# Tuning an antibody against a glucoamylase CBM20 domain

The target is the CBM20 domain of glucoamylase ARB_02327-1 from Arthroderma benhamiae.

Target sequence: TALPTKNNVRFRLLATTQVGEDVFLVGSIPELGSWDVKKAVPLNADIYADNCHQWYVDIELPTAVAFEYKFIRKRGGEVVWEQDPNRKYTVPQTCGVSGAIKRDTWR

Starting antibody Fv, numbered sequentially along each chain: VH: QITLKESGPTLVKPTQTLTLTCTVSGFSLTSRAVHWIRQPPGKALEWLGVIYAKGNKSYNAAFMSRLTITKDNSKNQVVLTMNNMDPVDTATYYCARERGGDYALDYWGQGTLVTVSS VL: DIQMTQSPSSLSASVGDRVTITCKASQDIEDGVAWYQQKPGKAPKLLIYDASHLHTGVPDRFSGSGYGTDFTFTISSLQPEDIATYFCQQEDQTPLTFGQGTKLEIK

Backbone model:
Amino acid sequence: TALPTKNNVRFRLLATTQVGEDVFLVGSIPELGSWDVKKAVPLNADIYADNCHQWYVDIELPTAVAFEYKFIRKRGGEVVWEQDPNRKYTVPQTCGVSGAIKRDTWR
Amino acid sequence: QITLKESGPTLVKPTQTLTLTCTVSGFSLTSRAVHWIRQPPGKALEWLGVIYAKGNKSYNAAFMSRLTITKDNSKNQVVLTMNNMDPVDTATYYCARERGGDYALDYWGQGTLVTVSS
Amino acid sequence: DIQMTQSPSSLSASVGDRVTITCKASQDIEDGVAWYQQKPGKAPKLLIYDASHLHTGVPDRFSGSGYGTDFTFTISSLQPEDIATYFCQQEDQTPLTFGQGTKLEIK
């Protein structure tokens, strides 16, 4: 079958956060806001629990394009960036439309 | 209470198009992904595809040429369309809700048996 | 695609016995395994997710363990209502893939 030009990527982040704090994903490609904090992609915390501080988001991204990204936390107008260096990823170009989980932990 | 229920025809002739509707309750389709899975009689479960909360999709490569998954968030409905049915597609079809994070499926519909026969 | 190889294919045991079922993934999936119970004519029910976490309402005689490629599901003391087929699922990526199942019968 033809190789897909896009695939779903699930970003999963383990991060301990405070009440009122939200987590976002920002990166070098347009789908991740081109490093613009105002265009950062929000992560969901609807399964965040005392025994698993999990944030996640599903986003359709182009295959075979290397990009860089970071997570940020926002609380009351303040923005905290993840430590350097930027994370790197290339969405695999495999047969069919497949989704992958990119597993990260806040540093 | 979280529920999912599959509805649609139980008998389909070869070459026809199958359309199944999964009606959900107790959660929003904007918050969780919903998957379609089938189980041929006496055989293992076979994943067909998923529609994510934002509306993007992933399909099993084996079916992607004839499979479409869509949803209507306001009607709480997820729809499976599978073209060109064949007797080998005879199976119980399930819709299931994703738990979130990883791909575990925490709530399933009761399933509907679809028989493909002349 | 990740293959899940489950063993045994069938198992006969007495009430009160400890039952163990194994599942092997064709590649490292960390803790990304779910276990299901399926009774005849019924939909599967989630028992365990993330290798070892019990789903809400699941009796604690059910347990799971493993990391990487090798996973174990255990019923500590078999009950008559546990007659079912049990199967694993990798929860790491799409396409989701399932073990072939273990049919559990009571002697």
């Amino acid at each position: 079958t033809a190789l897909p030009t896009k695939n779903n990527v699930r970003f999963r982040l383990l991060a301990t956060t405070q009440v009122g704090e939200d987590v976002f994903l920002v990166g070098s490609i347009p789908e991740l806001g081109s490093w613009d904090v105002k265009k950062a992609v929000p992560l969901n915390a609807d399964i965040y629990a005392d025994n698993c501080h999990q944030w996640y988001v599903d986003i359709e991204l182009p295959t075979a394009v290397a990009f860089e990204y970071k997570f940020i936390r926002k609380r009351g107008g303040e923005v905290v960036w993840e430590q350097d260096p930027n994370r790197k990823y290339t969405v695999p170009q495999t047969c069919g439309v497949s989704g992958a989980i990119k597993r990260d932990t806040w540093r | 209470q979280i529920t999912l229920k599959e509805s649609g025809p139980t008998l389909v002739k070869p070459t026809q198009t199958l359309t199944l509707t999964c009606t959900v309750s107790g959660f929003s389709l904007t918050s969780r992904a919903v998957h379609w899975i089938r189980q041929p009689p006496g055989k293992a479960l076979e994943w067909l595809g998923v529609i994510y909360a934002k509306g993007n999709k992933s399909y099993n490569a084996a079916f992607m040429s004839r499979l479409t998954i869509t949803k209507d968030n306001s009607k709480n409905q997820v729809v499976l369309t599978m073209n060109n049915m064949d007797p080998v597609d005879t199976a119980t079809y399930y819709c299931a809700r994703e738990r979130g994070g990883d791909y575990a499926l925490d709530y399933w519909g009761q399933g509907t048996l679809v028989t493909v026969s002349s | 695609d990740i293959q899940m190889t489950q063993s045994p294919s069938s198992l006969s045991a007495s009430v009160g016995d400890r039952v163990t079922i194994t599942c092997k993934a064709s590649q490292d999936i960390e803790d990304g395994v779910a276990w299901y119970q399926q009774k005849p004519g019924k939909a599967p029910k989630l028992l365990i997710y993330d290798a070892s976490h019990l789903h809400t309402g699941v009796p604690d005689r059910f347990s799971g363990s493993g990391y990487g490629t090798d996973f174990t599901f255990t019923i500590s003391s078999l009950q008559p209502e546990d007659i079912a087929t049990y199967f694993c699922q990798q929860e790491d990526q799409t396409p989701l893939t399932f073990g072939q199942g273990t049919k559990l019968e009571i002697k």

All structures and binding effects here are model predictions, so experiments might tell a different story.

## Round 1: What does heavy G101A/D102S do?

In CDR-H3, the heavy Gly101 backbone hydrogen-bonds to target Arg10, while heavy Asp102 forms salt bridges with target Arg12 and Arg103.

Prediction: Affinity holds about level, and the start remains the running best. Both new residues bond to target Arg10 through their backbones, and heavy Ala101 nestles against target Arg12, Gln54 and Tyr56. The aspartate's salt bridges are gone, apparently at little net cost.

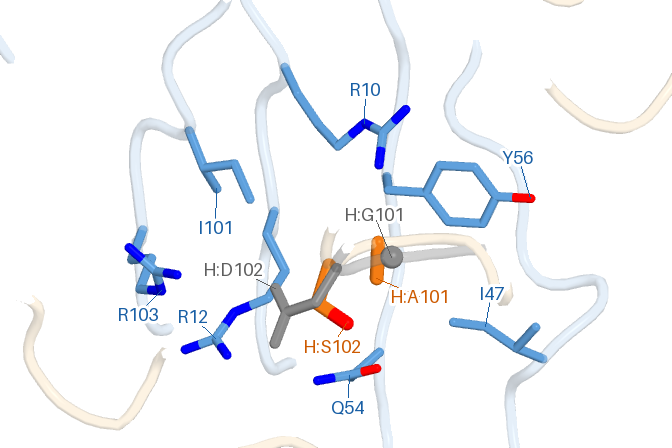
Heavy G101A/D102S near target Arg10, Arg12 and Tyr56, with old side chains gray, new ones orange and target residues blue. Each close-up shows one of several predicted models, with close polar atoms joined by dashes; a bond that most other predictions lack is treated as absent in the text.

## Round 2: What about heavy D102S alone?

This isolates the removal of the charge facing target Arg12 and Arg103.

Prediction: The score is essentially unchanged, and the start stays. Heavy Ser102 again makes a backbone hydrogen bond to target Arg10. The salt bridges seem dispensable, perhaps because pairing charges barely repays the cost of shedding their water.

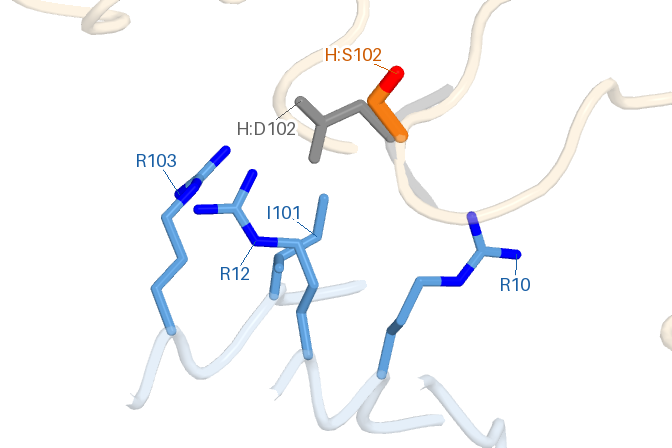
Heavy D102S with target Arg10, Arg12 and Arg103.

## Round 3: How does heavy Y52L/G100I with light Q93L fare?

Heavy Tyr52 rests against target Asn8 and Asp58. Heavy Gly100 grazes target Arg10, Ile47, Gln54 and Tyr56, and light Gln93 brushes target Gly99 and Ala100.

Prediction: Predicted affinity falls sharply, and the substitutions are dropped. No reliable pose emerges, so contacts cannot explain the loss. Possibly a branched side chain fits poorly where glycine sat.

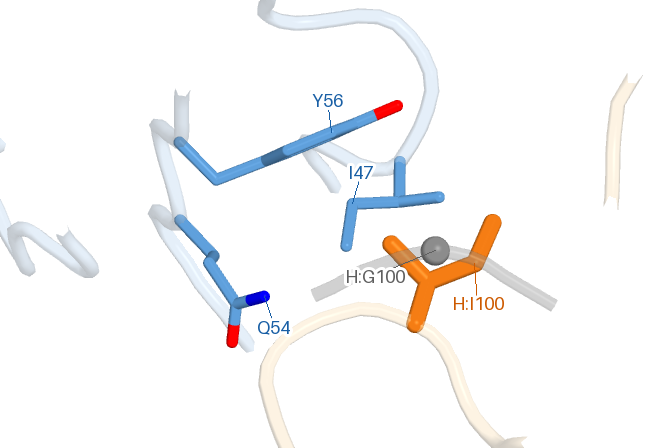
Heavy G100I with target Ile47, Gln54 and Tyr56.

## Round 4: What follows from heavy G101H/Y103Q?

Heavy Gly101 bonds to target Arg10 through its backbone, and heavy Tyr103 lies against target Arg10 and Ile101.

Prediction: This is a much poorer predicted binder, so the start stays. Heavy His101 bonds to target Arg12 and Gln54 instead, and presses against Ile47, Trp55 and Tyr56. Heavy Gln103 retains only target Ile101. Losing both holds on Arg10 may outweigh the added contacts.

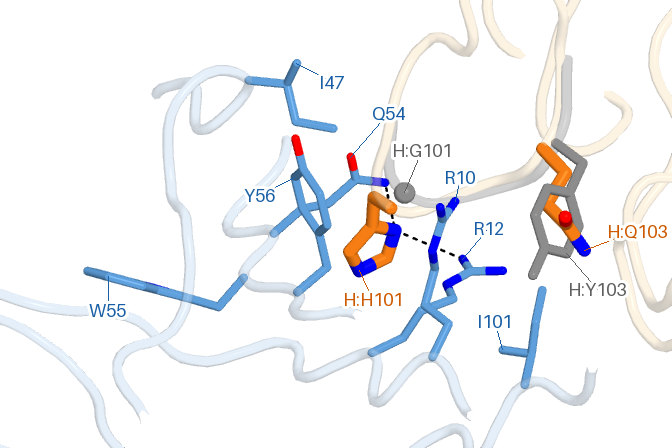
Heavy G101H/Y103Q with target Arg10, Arg12, Gln54 and Ile101.

## Round 5: Does heavy K57H/D102E/Y103E shift the balance?

Heavy Lys57 skims target Val97, heavy Asp102 pairs with target Arg12 and Arg103, and heavy Tyr103 covers target Arg10 and Ile101.

Prediction: Affinity stays about the same, and nothing is carried forward. Heavy His57 has no stable contact, and heavy Glu103 scarcely reaches target Arg10. Heavy Glu102 keeps both salt bridges and adds a backbone bond to Arg10. That bond and new heavy-chain contacts with target Ser98 may offset the missing ring.

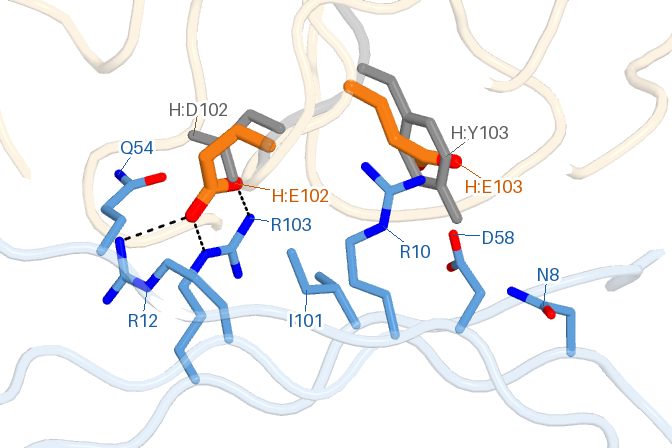
Heavy D102E/Y103E with target Arg10, Arg12, Ile101 and Arg103.

## Round 6: What happens with heavy R32H/Y59F?

Heavy Arg32, in CDR-H1, forms a salt bridge with target Asp46. Heavy Tyr59 only brushes target Val97.

Prediction: Predicted affinity decreases, leaving the start in place. Neither new residue holds a steady target contact. The lost salt bridge is a plausible cause, since histidine is shorter and mostly neutral, but the substitutions are not tested separately.

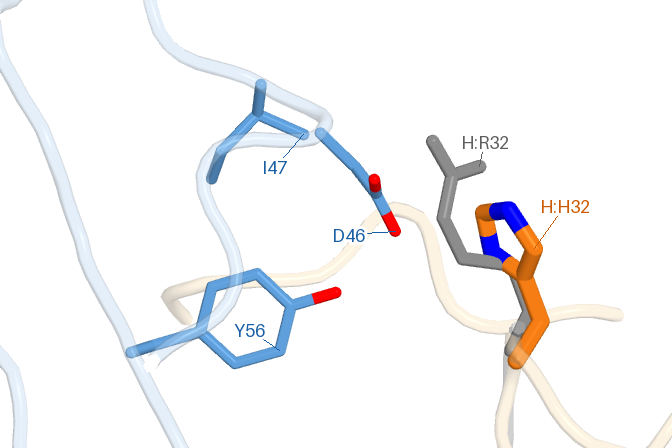
Heavy R32H with target Asp46, Ile47 and Tyr56.

## Round 7: What does light D92N change?

Light Asp92, in CDR-L3, forms a salt bridge with target Arg103. Asparagine is similar in size but uncharged.

Prediction: Predicted affinity rises, making this the running best. Light Asn92 hydrogen-bonds to target Arg103, and light Asp31 gains a salt bridge to it. Several binder acids surround this arginine, so removing one may ease their mutual repulsion.

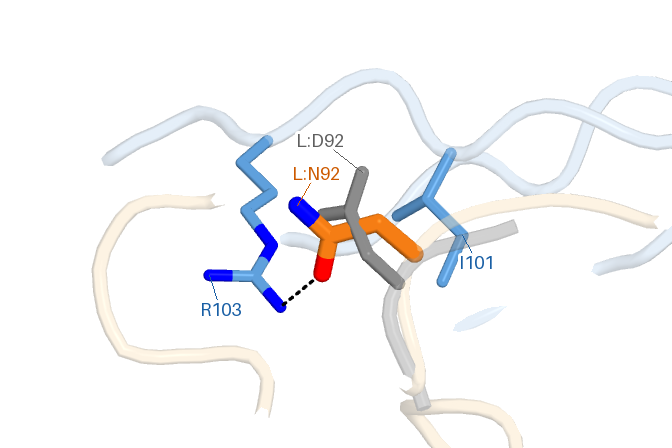
Light D92N with target Ile101 and Arg103.

## Round 8: How does heavy N56Q/G100Q/D102E compare?

Heavy Asn56 bonds to target Asn8 and leans on Glu60. Heavy Gly100 grazes target Arg10, Ile47 and Tyr56, while heavy Asp102 engages target Arg10, Arg12, Ile101 and Arg103.

Prediction: The variant is far inferior by the score and is set aside. Its pose is too uncertain to read contacts from. Heavy Glu102 is tolerated in round 5, whereas replacing heavy Gly100 echoes round 3, hinting that the loop needs glycine's small size or flexibility.

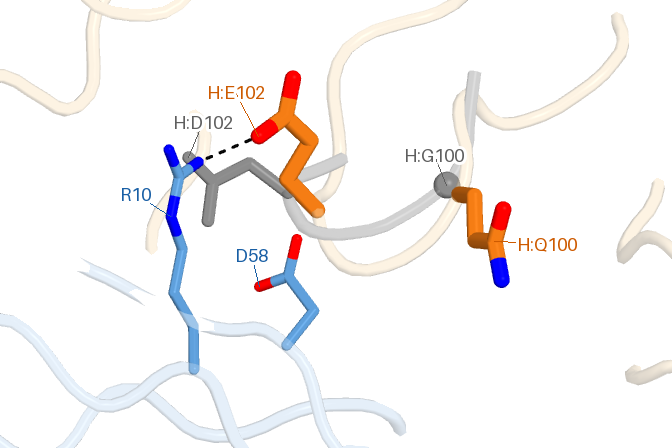
Heavy G100Q/D102E near target Arg10 and Asp58, with the old binder laid onto the new pose.

## Round 9: What comes of heavy E98D with light E30L?

Heavy Glu98 pairs with target Arg10 but sits near the like charge of target Asp58. Light Glu30 pairs with target Arg103.

Prediction: This is a better predicted binder, and both substitutions join the running best. The shorter heavy Asp98 keeps its salt bridge without crowding target Asp58. Light Leu30 lies against target Arg103, though light Asp31 loses its bridge there. Less charge repulsion at either site could explain the gain.

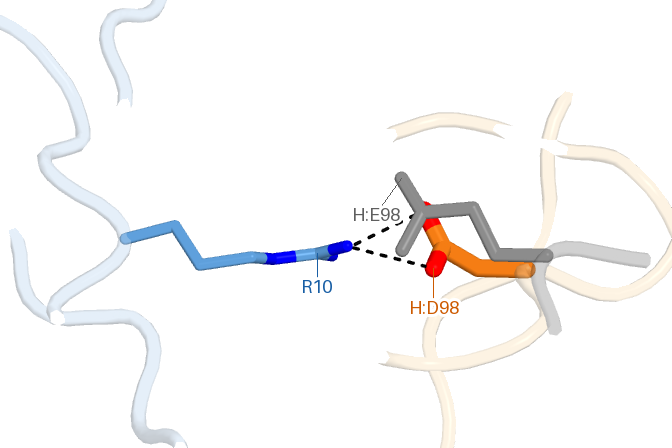
Heavy E98D with target Arg10.

## Round 10: Does light T94S matter?

Light Thr94 sits against target Gly99 and hydrogen-bonds to its backbone through both main chain and side chain.

Prediction: Affinity hardly moves, so threonine stays. Light Ser94 keeps both bonds but loses the packing, suggesting that the methyl group adds little.

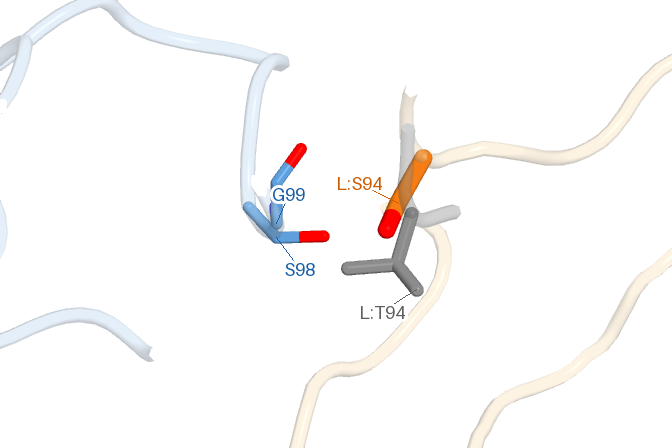
Light T94S with target Ser98 and Gly99.

## Round 11: What is the effect of light Q93S?

Light Gln93 makes only glancing contact with target Gly99.

Prediction: The score is about level, and the running best stands. Light Ser93 merely skims target Gly99 and Ala100, so this side chain probably contributes little.

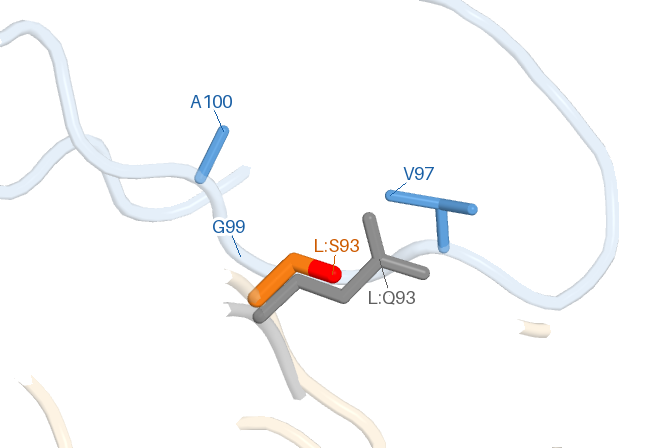
Light Q93S with target Val97, Gly99 and Ala100.

## Round 12: Where does heavy S31I/Y52Q with light T94L land?

The heavy Ser31 backbone bonds to target Tyr56, heavy Tyr52 meets target Asn8 and Asp58, and light Thr94 bonds to target Gly99.

Prediction: Affinity is roughly unchanged, and none is kept. Heavy Ile31 contacts target Asp46 instead, and heavy Gln52 keeps tyrosine's partners. Light Leu94 pairs backbone to backbone with target Ser98 and Gly99, which may explain why different side chains serve there.

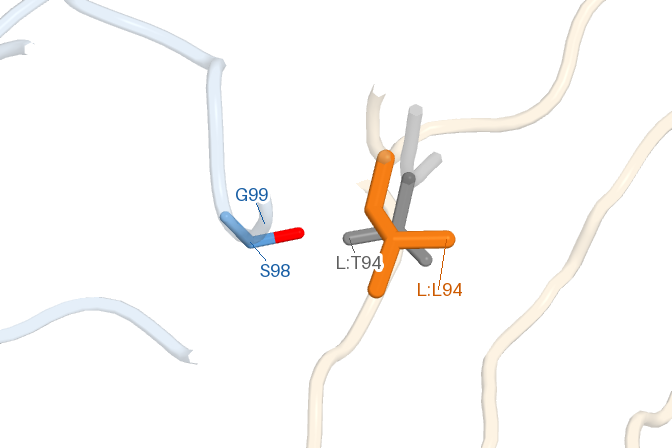
Light T94L with target Ser98 and Gly99.

## Round 13: What does heavy A33V/K57T/D102T bring?

Heavy Ala33 and Lys57 have no stable target contacts. Heavy Asp102 bridges to target Arg12 and Arg103 and rests on Ile101.

Prediction: Predicted affinity increases, and all three enter the running best. Heavy Val33 just reaches target Arg10 and Asp58, while heavy Thr57 still lacks a steady partner. Heavy Thr102 keeps target Ile101 and trades the salt bridges for a backbone bond to Arg10. Light Asp31 regains target Arg103, and heavy Arg32 adds packing against target Asp46. A snugger fit may be responsible, though no single substitution can be credited.

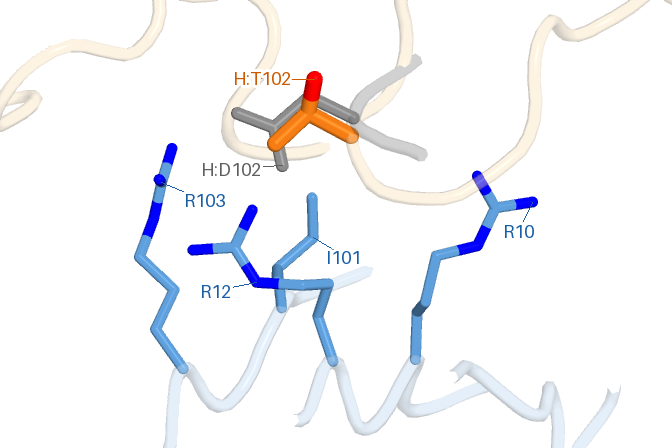
Heavy D102T with target Arg10, Arg12, Ile101 and Arg103.

## Round 14: How does heavy Y103N with light G32E/E91Y do?

Heavy Tyr103 lies across target Arg10 and Ile101. Light Gly32 grazes target Arg103, and light Glu91 brushes target Ile101.

Prediction: The variant is inferior by the score and is not kept. Light Glu32 gains a salt bridge to target Arg103, and light Tyr91 settles against target Ile101. However, heavy Asn103 hardly reaches tyrosine's partners, and the heavy Gly101 backbone bond moves from target Arg10 to Arg12. As in round 4, a looser hold on Arg10 may be the cost.

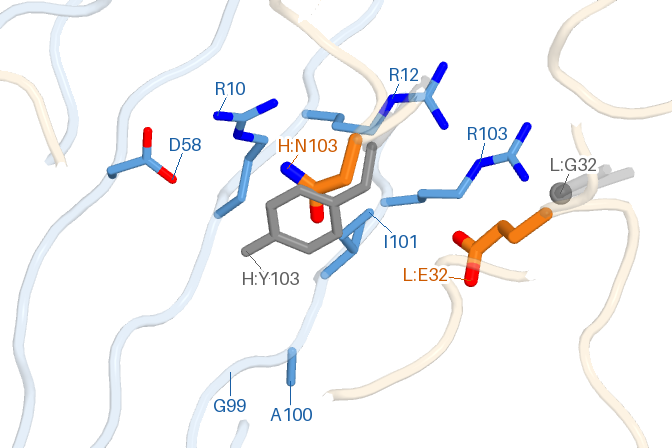
Heavy Y103N and light G32E with target Arg10, Ile101 and Arg103.

## What does this target want from a binder?

The overall best is the round 13 design, with heavy A33V/K57T/E98D/D102T and light E30L/D92N. It is a far better predicted binder than the start.

Final sequence: VH: QITLKESGPTLVKPTQTLTLTCTVSGFSLTSRVVHWIRQPPGKALEWLGVIYAKGNTSYNAAFMSRLTITKDNSKNQVVLTMNNMDPVDTATYYCARDRGGTYALDYWGQGTLVTVSS VL: DIQMTQSPSSLSASVGDRVTITCKASQDILDGVAWYQQKPGKAPKLLIYDASHLHTGVPDRFSGSGYGTDFTFTISSLQPEDIATYFCQQENQTPLTFGQGTKLEIK

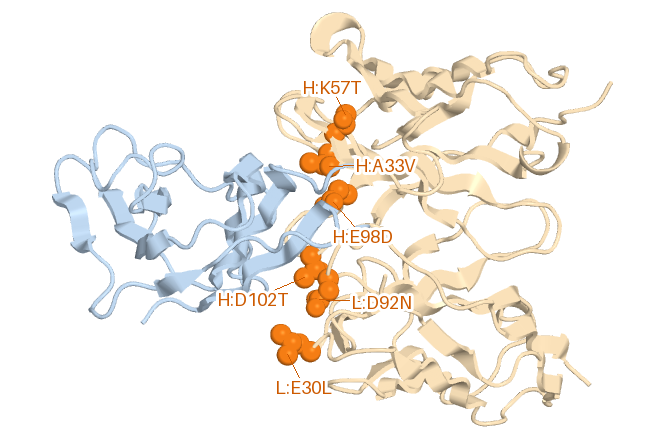
The final complex, with the target pale blue, the binder pale orange and side chains that differ from the start as orange spheres.

The predictions favor surrounding target Arg10 with CDR-H3: a short acid at heavy 98, backbone hydrogen bonds from small residues at heavy 101 and 102, and tyrosine at heavy 103, which also covers target Ile101. Heavy 102 needs no charge, and the tyrosine can be lost in at least one combination.

Around that core, they favor arginine at heavy 32 for target Asp46, and tyrosine or possibly glutamine at heavy 52 for target Asn8 and Asp58. Target Arg103 appears best served by a mix: hydrophobic light Leu30, acidic light Asp31 and neutral, polar light Asn92. Light 94 pairs with the target strand at Ser98 and Gly99 largely through its backbone and accepts several side chains.

Although the evidence comes from combined substitutions, the predictions argue against replacing heavy Gly100, putting a bulky residue at heavy 101, removing heavy Arg32, or giving up target Arg10 for extra contacts elsewhere.